Client: The target is the head-to-tail stopper: MSLYEQSGVIIRPATTTDRYGNKKRDYGDAAERIPVEQLNVQPSGGSTEDTDDKQVTVTGWLLISAPGTTPDLRETDRIEVDGQVLEVTGKPVRWPSPYEMLHIEAQLKEVA

The starting design is a 64-residue minibinder: SEEEVEKVFKKLKRYMKEKYPDKVPSDASIKLDIKMMFQEGYTEDEVIKMMKKAYDKWLKKVEQ

The predicted pose of the binder on its target:
Amino acid sequence: MSLYEQSGVIIRPATTTDRYGNKKRDYGDAAERIPVEQLNVQPSGGSTEDTDDKQVTVTGWLLISAPGTTPDLRETDRIEVDGQVLEVTGKPVRWPSPYEMLHIEAQLKEVA
Amino acid sequence: SEEEVEKVFKKLKRYMKEKYPDKVPSDASIKLDIKMMFQEGYTEDEVIKMMKKAYDKWLKKVEQ
């Protein structure tokens, strides 16, 4: 219960084509916003340095959903959690839980 | 406790890596599963047994 206390909002970009034929992703007002619940989002991937005297900015995060919760998070989405917008890196993966229900894992990073 | 979680985690990760090294969940995901089961009152042995069973069953589905 307390392990998956976080909620977020998936920001699904609108795809547009400019006058030169280039596809653009629009994460602004045209983007779809999809609320999701029962998430655990934590720092990931050695974003904290091992040296005590070095200042380190955490830029990597791991999102894990509760067993039985499989939001349709896509590679091109962003997600807002705790007032911070994060970008999905790579494809979210579905994994088993001990109760034979699936949940997802996704790698995230700060949007520049 | 954190010590119990780490002990069970090492056993499960070794099992999964030996079984199918390209399909191992993140350390965080495995530890969250272990913590959840401890919160529900399962023993170390029960957690290990149940998580191995779920992993094996899932592997059969993925291999199809």

Where do they meet?

Consultant: The binder's second and third helices flank target P98 and Y99. Helix 2 also reaches target L3, Y4, N40 and I64, while the preceding loop meets target W95 and E105. Every structure and binding effect described here is computed, not measured.

Client: The first trial is L32->F, in helix 2, where leucine nestles against target L3, Y4, N40 and I64. What happens?

Consultant: Predicted binding is far weaker than at the start, and no reliable pose emerges. The ring is probably too bulky for the space leucine fills.

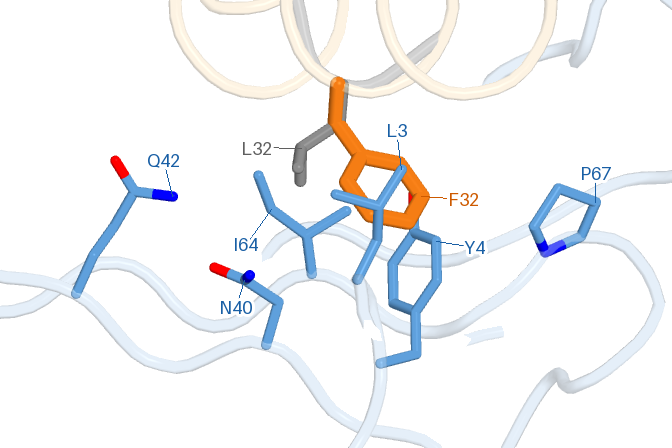
L32->F is overlaid on the earlier pose, with the old side chain gray, the new one orange, and target residues including L3, Y4 and I64 blue. Throughout, dashed lines are the polar contacts of just the one model drawn; the description keeps to bonds found in a majority of the models.

Client: What about W58->M in helix 3? The tryptophan rests on target W95 and P96.

Consultant: It ranks lower than the start. Methionine touches target P96 and E100 but leaves W95, suggesting that a flexible chain covers this patch less well than a broad ring.

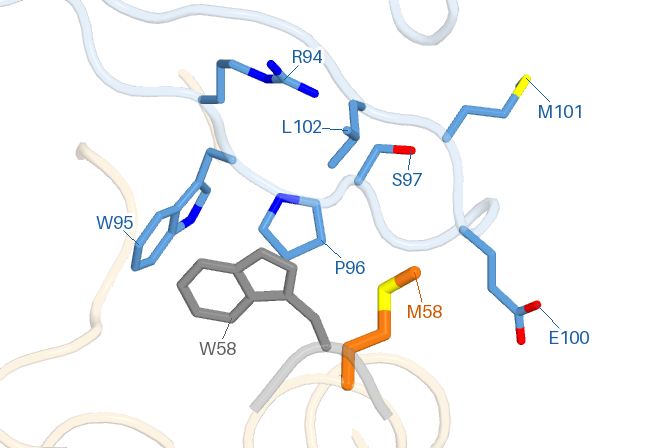
W58->M is shown with target W95, P96 and E100.

Client: And M51->Y, where the helix 3 methionine lies against target P98?

Consultant: Predicted binding is stronger, making this the running best. Tyrosine keeps that contact, and binder S29, M37 and A54 gain contacts with target I64, Y99 and E100, respectively. Aromatic rings often pair well with proline, which may help seat the helices.

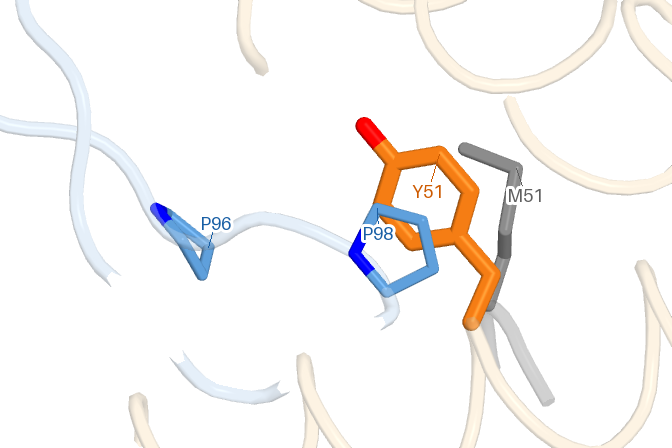
M51->Y appears beside target P96 and P98.

Client: P25->R replaces a loop proline that leans on target W95. How does it fare?

Consultant: It ranks far lower. Arginine keeps that contact, hydrogen-bonds to target H103 and the P96 backbone, and forms a salt bridge with target E105. However, binder S29 loses target I64 and H103. Proline's rigidity may matter more than the added bonds.

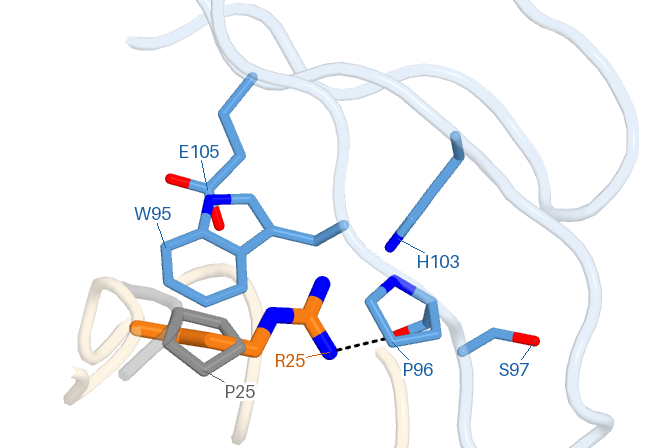
P25->R is drawn with target W95, P96, H103 and E105.

Client: In the same loop, what does K23->L do? The lysine only grazes target W95.

Consultant: Predicted binding is much weaker. Leucine settles against that ring, but binder S29 and A54 lose their packing on target I64 and E100. The new contact may shift the binder at its neighbours' expense.

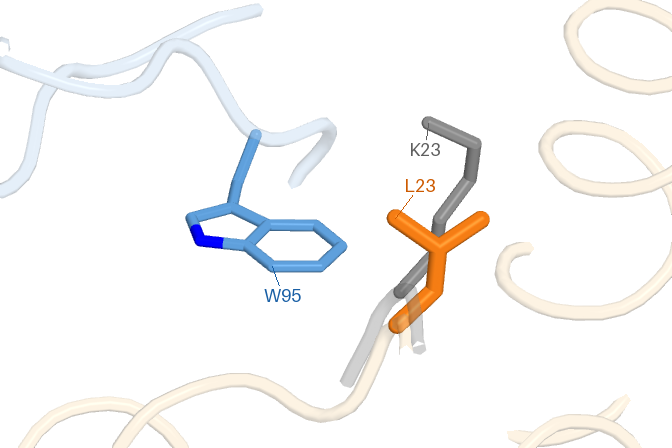
K23->L is shown near target W95.

Client: Next is S29->N in helix 2. Serine touches target I64 and E105 and hydrogen-bonds to H103 and E105.

Consultant: This ranks higher and is carried forward. Asparagine keeps the same three partners, while binder D33 gains a contact with target S97. The amide may offer better bonding geometry, though the contacts alone do not establish that.

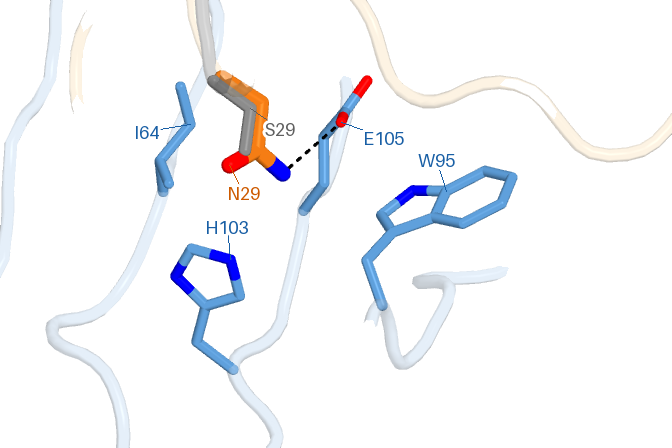
S29->N appears with target I64, H103 and E105.

Client: What of K57->F, where the helix 3 lysine forms a salt bridge with target E100?

Consultant: The design ranks lower. Phenylalanine touches the glutamate but cannot pair with its charge, and binder M37 and A54 lose contacts along target P98 to E100. Either loss could contribute.

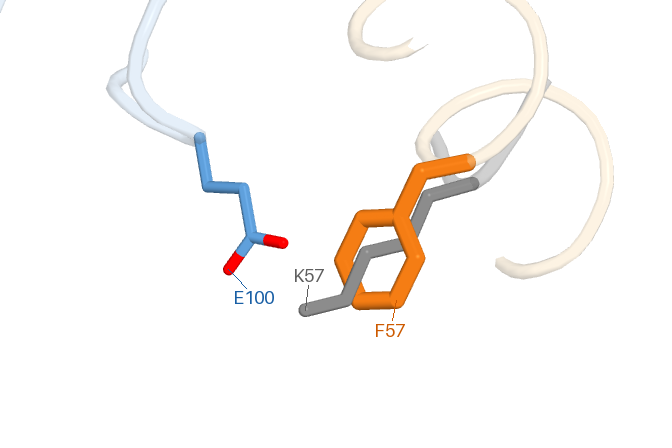
K57->F is drawn beside target E100.

Client: One trial pairs M36->Q with K53->R. The helix 2 methionine contacts target Y4, P67 and Y99; the helix 3 lysine just brushes target E100.

Consultant: Together they give stronger predicted binding, and both join the running best. Glutamine hydrogen-bonds to the backbone of target M1 and L3, while arginine remains peripheral. Binder D33 and Q39 add hydrogen bonds to target Y4 and the M1 backbone. Securing the target's N-terminus plausibly helps, but neither edit is tested alone.

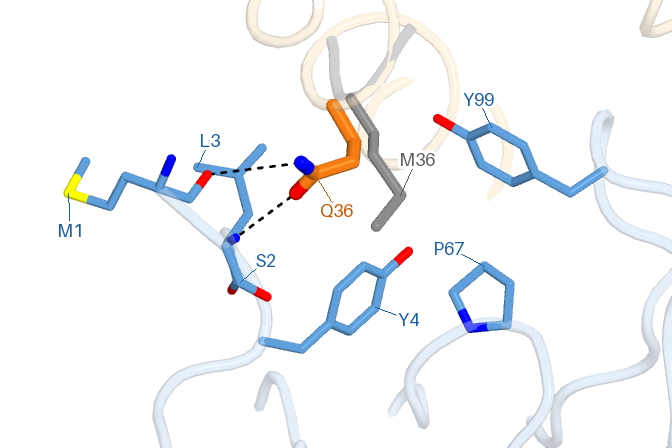
M36->Q is shown with target M1, L3, Y4 and Y99.

Client: How about L32->R with E40->F, both in helix 2? Leucine sits among target L3, Y4, N40 and I64, and glutamate hydrogen-bonds to target Y99.

Consultant: The pair ranks far lower, and the binder cannot be placed with confidence. Burying a charge in a largely nonpolar pocket could be responsible, as could removing the hydrogen bond.

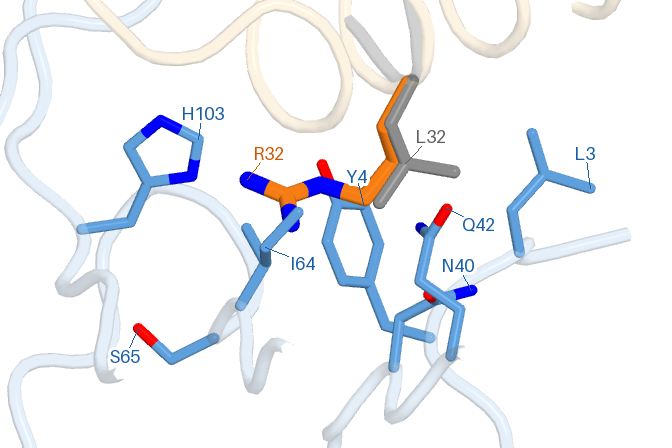
L32->R is overlaid on the earlier pose among target L3, Y4, N40 and I64.

Client: And N29->S with Y51->L? Asparagine engages target I64, H103 and E105, and tyrosine covers target P98.

Consultant: Predicted binding is far weaker. Serine keeps only a hydrogen bond to target E105, while leucine still meets P98. Binder D33 and Q36 lose their bonds to the target's N-terminus, hinting at a wider shift that either edit might cause.

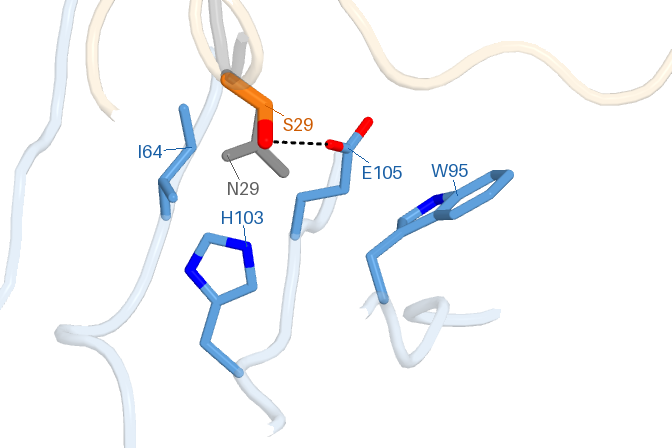
N29->S appears beside target I64, H103 and E105.

Client: What about K23->M with Y51->Q? The lysine skims target W95, and the tyrosine rests on target P98.

Consultant: This ranks far below the running best. Methionine hardly reaches target W95, glutamine only grazes target S97 and P98, and the same N-terminal bonds disappear. Losing the ring is a plausible cause, though the edits' effects cannot be separated.

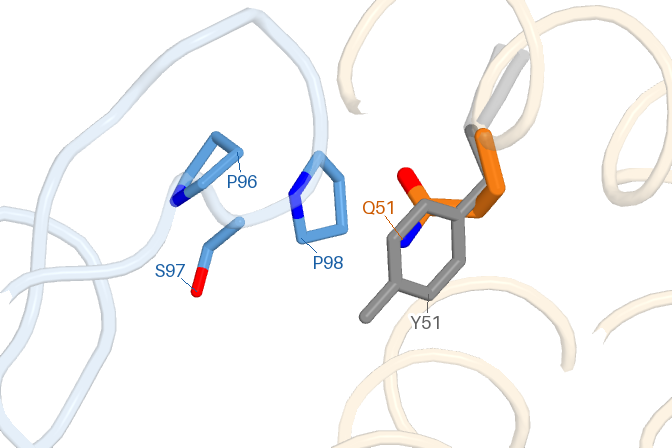
Y51->Q is drawn with target P96, S97 and P98.

Client: Then Y51->I alone, again replacing the ring against target P98?

Consultant: Much weaker predicted binding follows. Isoleucine still touches the proline, but binder D33, M37 and A54 lose contacts with target Y4, Y99 and E100. Being hydrophobic seems insufficient here; tyrosine's shape may support the surrounding interface.

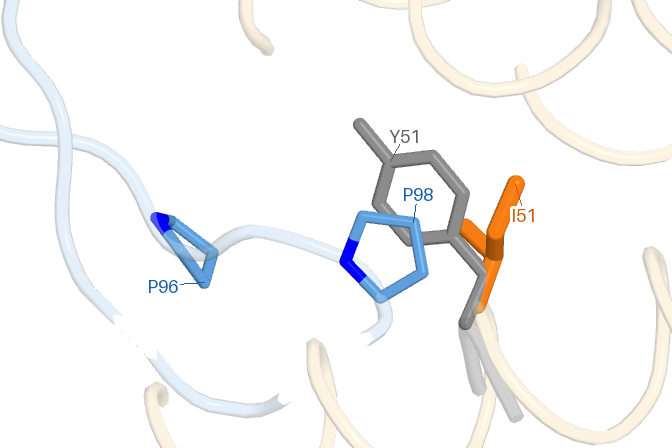
Y51->I is shown beside target P96 and P98.

Client: W58->F changes the aromatic residue lying on target W95 and P96. What is the result?

Consultant: It ranks lower, although phenylalanine retains both partners. As with methionine, the smaller side chain probably covers less surface.

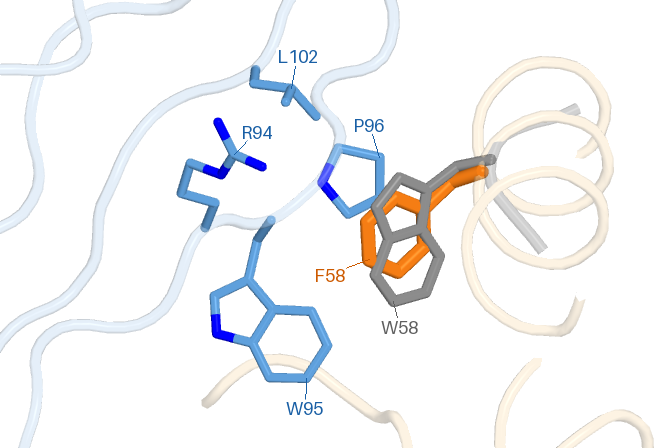
W58->F appears with target W95, P96 and L102.

Client: Back in the loop, how does P25->L do, replacing the proline against target W95?

Consultant: Predicted binding is far weaker. Leucine finds no lasting contact, and the backbone hydrogen bond from binder S26 to target E105 disappears. Together with the arginine trial, this suggests proline holds the loop in shape.

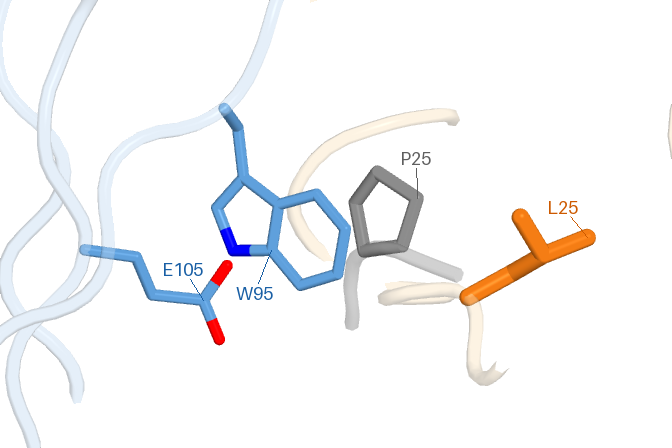
P25->L is drawn near target W95 and E105.

Client: And A54->G? This helix 3 alanine tucks against target P98 and E100.

Consultant: That edit ranks lower. Glycine merely brushes target P96, S97 and E100. Removing the methyl group likely leaves a gap and may loosen the helix.

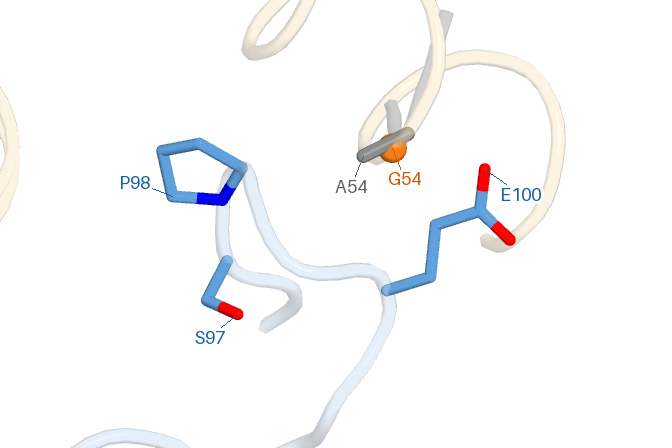
A54->G is shown with target S97, P98 and E100.

Client: What about N29->S with Q36->M? Asparagine bonds to target H103 and E105, and glutamine to the backbone of target M1 and L3.

Consultant: Restoring both starting residues makes predicted binding much weaker. Serine keeps both hydrogen bonds, but methionine returns to target Y4, P67 and Y99, and the N-terminal bonds vanish. This supports the value of the two amides jointly, since binder R53 is still present.

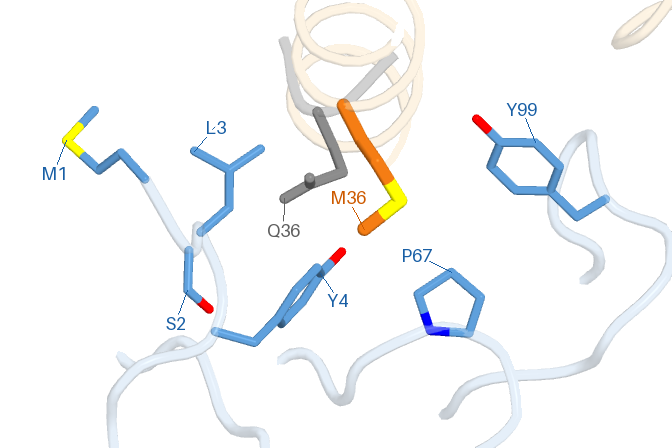
Q36->M appears among target M1, L3, Y4, P67 and Y99.

Client: How does D33->A fare? The helix 2 aspartate hydrogen-bonds to target Y4 and touches P98.

Consultant: It ranks higher and becomes the running best. Alanine keeps the proline contact, while binder Q36 and Y51 gain packing on target Y4 and S97. The hydrogen bond appears dispensable, perhaps because alanine favors a helix and avoids burying a charge.

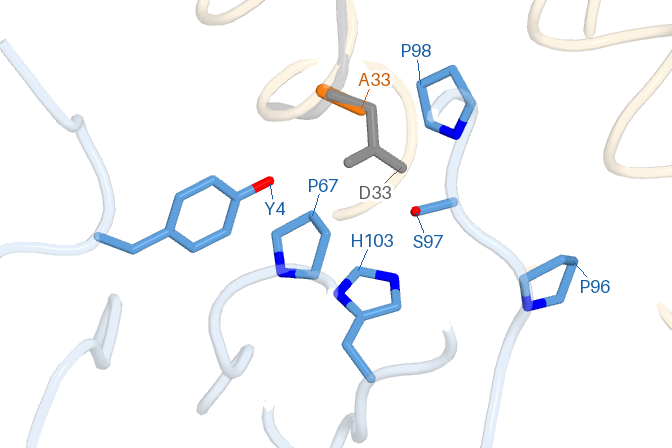
D33->A is drawn with target Y4, S97 and P98.

Client: Which design is best overall?

Consultant: The one carrying S29->N, D33->A, M36->Q, M51->Y and K53->R. It ranks far higher than the start, and its interface is confidently predicted.

Its sequence is: SEEEVEKVFKKLKRYMKEKYPDKVPSDANIKLAIKQMFQEGYTEDEVIKMYKRAYDKWLKKVEQ

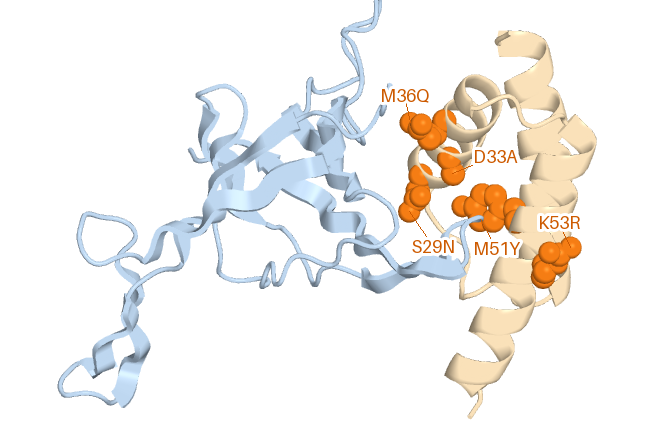
The whole final complex shows the target in pale blue, the binder in pale orange, and side chains that differ from the start as orange spheres.

Client: What does this target want from a binder?

Consultant: The predictions favor close packing along target W95 to E100: a rigid proline at binder position 25, broad rings at Y51 and W58, and small alanines at 33 and 54. Binder L32 suits the pocket formed by target L3, Y4, N40 and I64.

Around that core, they favor polar partners: binder S26 and N29 for target E105 and H103, binder Q36 and Q39 for the target's N-terminal backbone, and binder K57 for the charge of target E100.

In the binder, they argue against a bulky ring at 32, smaller side chains at 51 or 58, glycine at 54, leucine at 23, and giving up P25 or the K57 salt bridge. An added contact is not expected to strengthen binding if it unsettles those around it.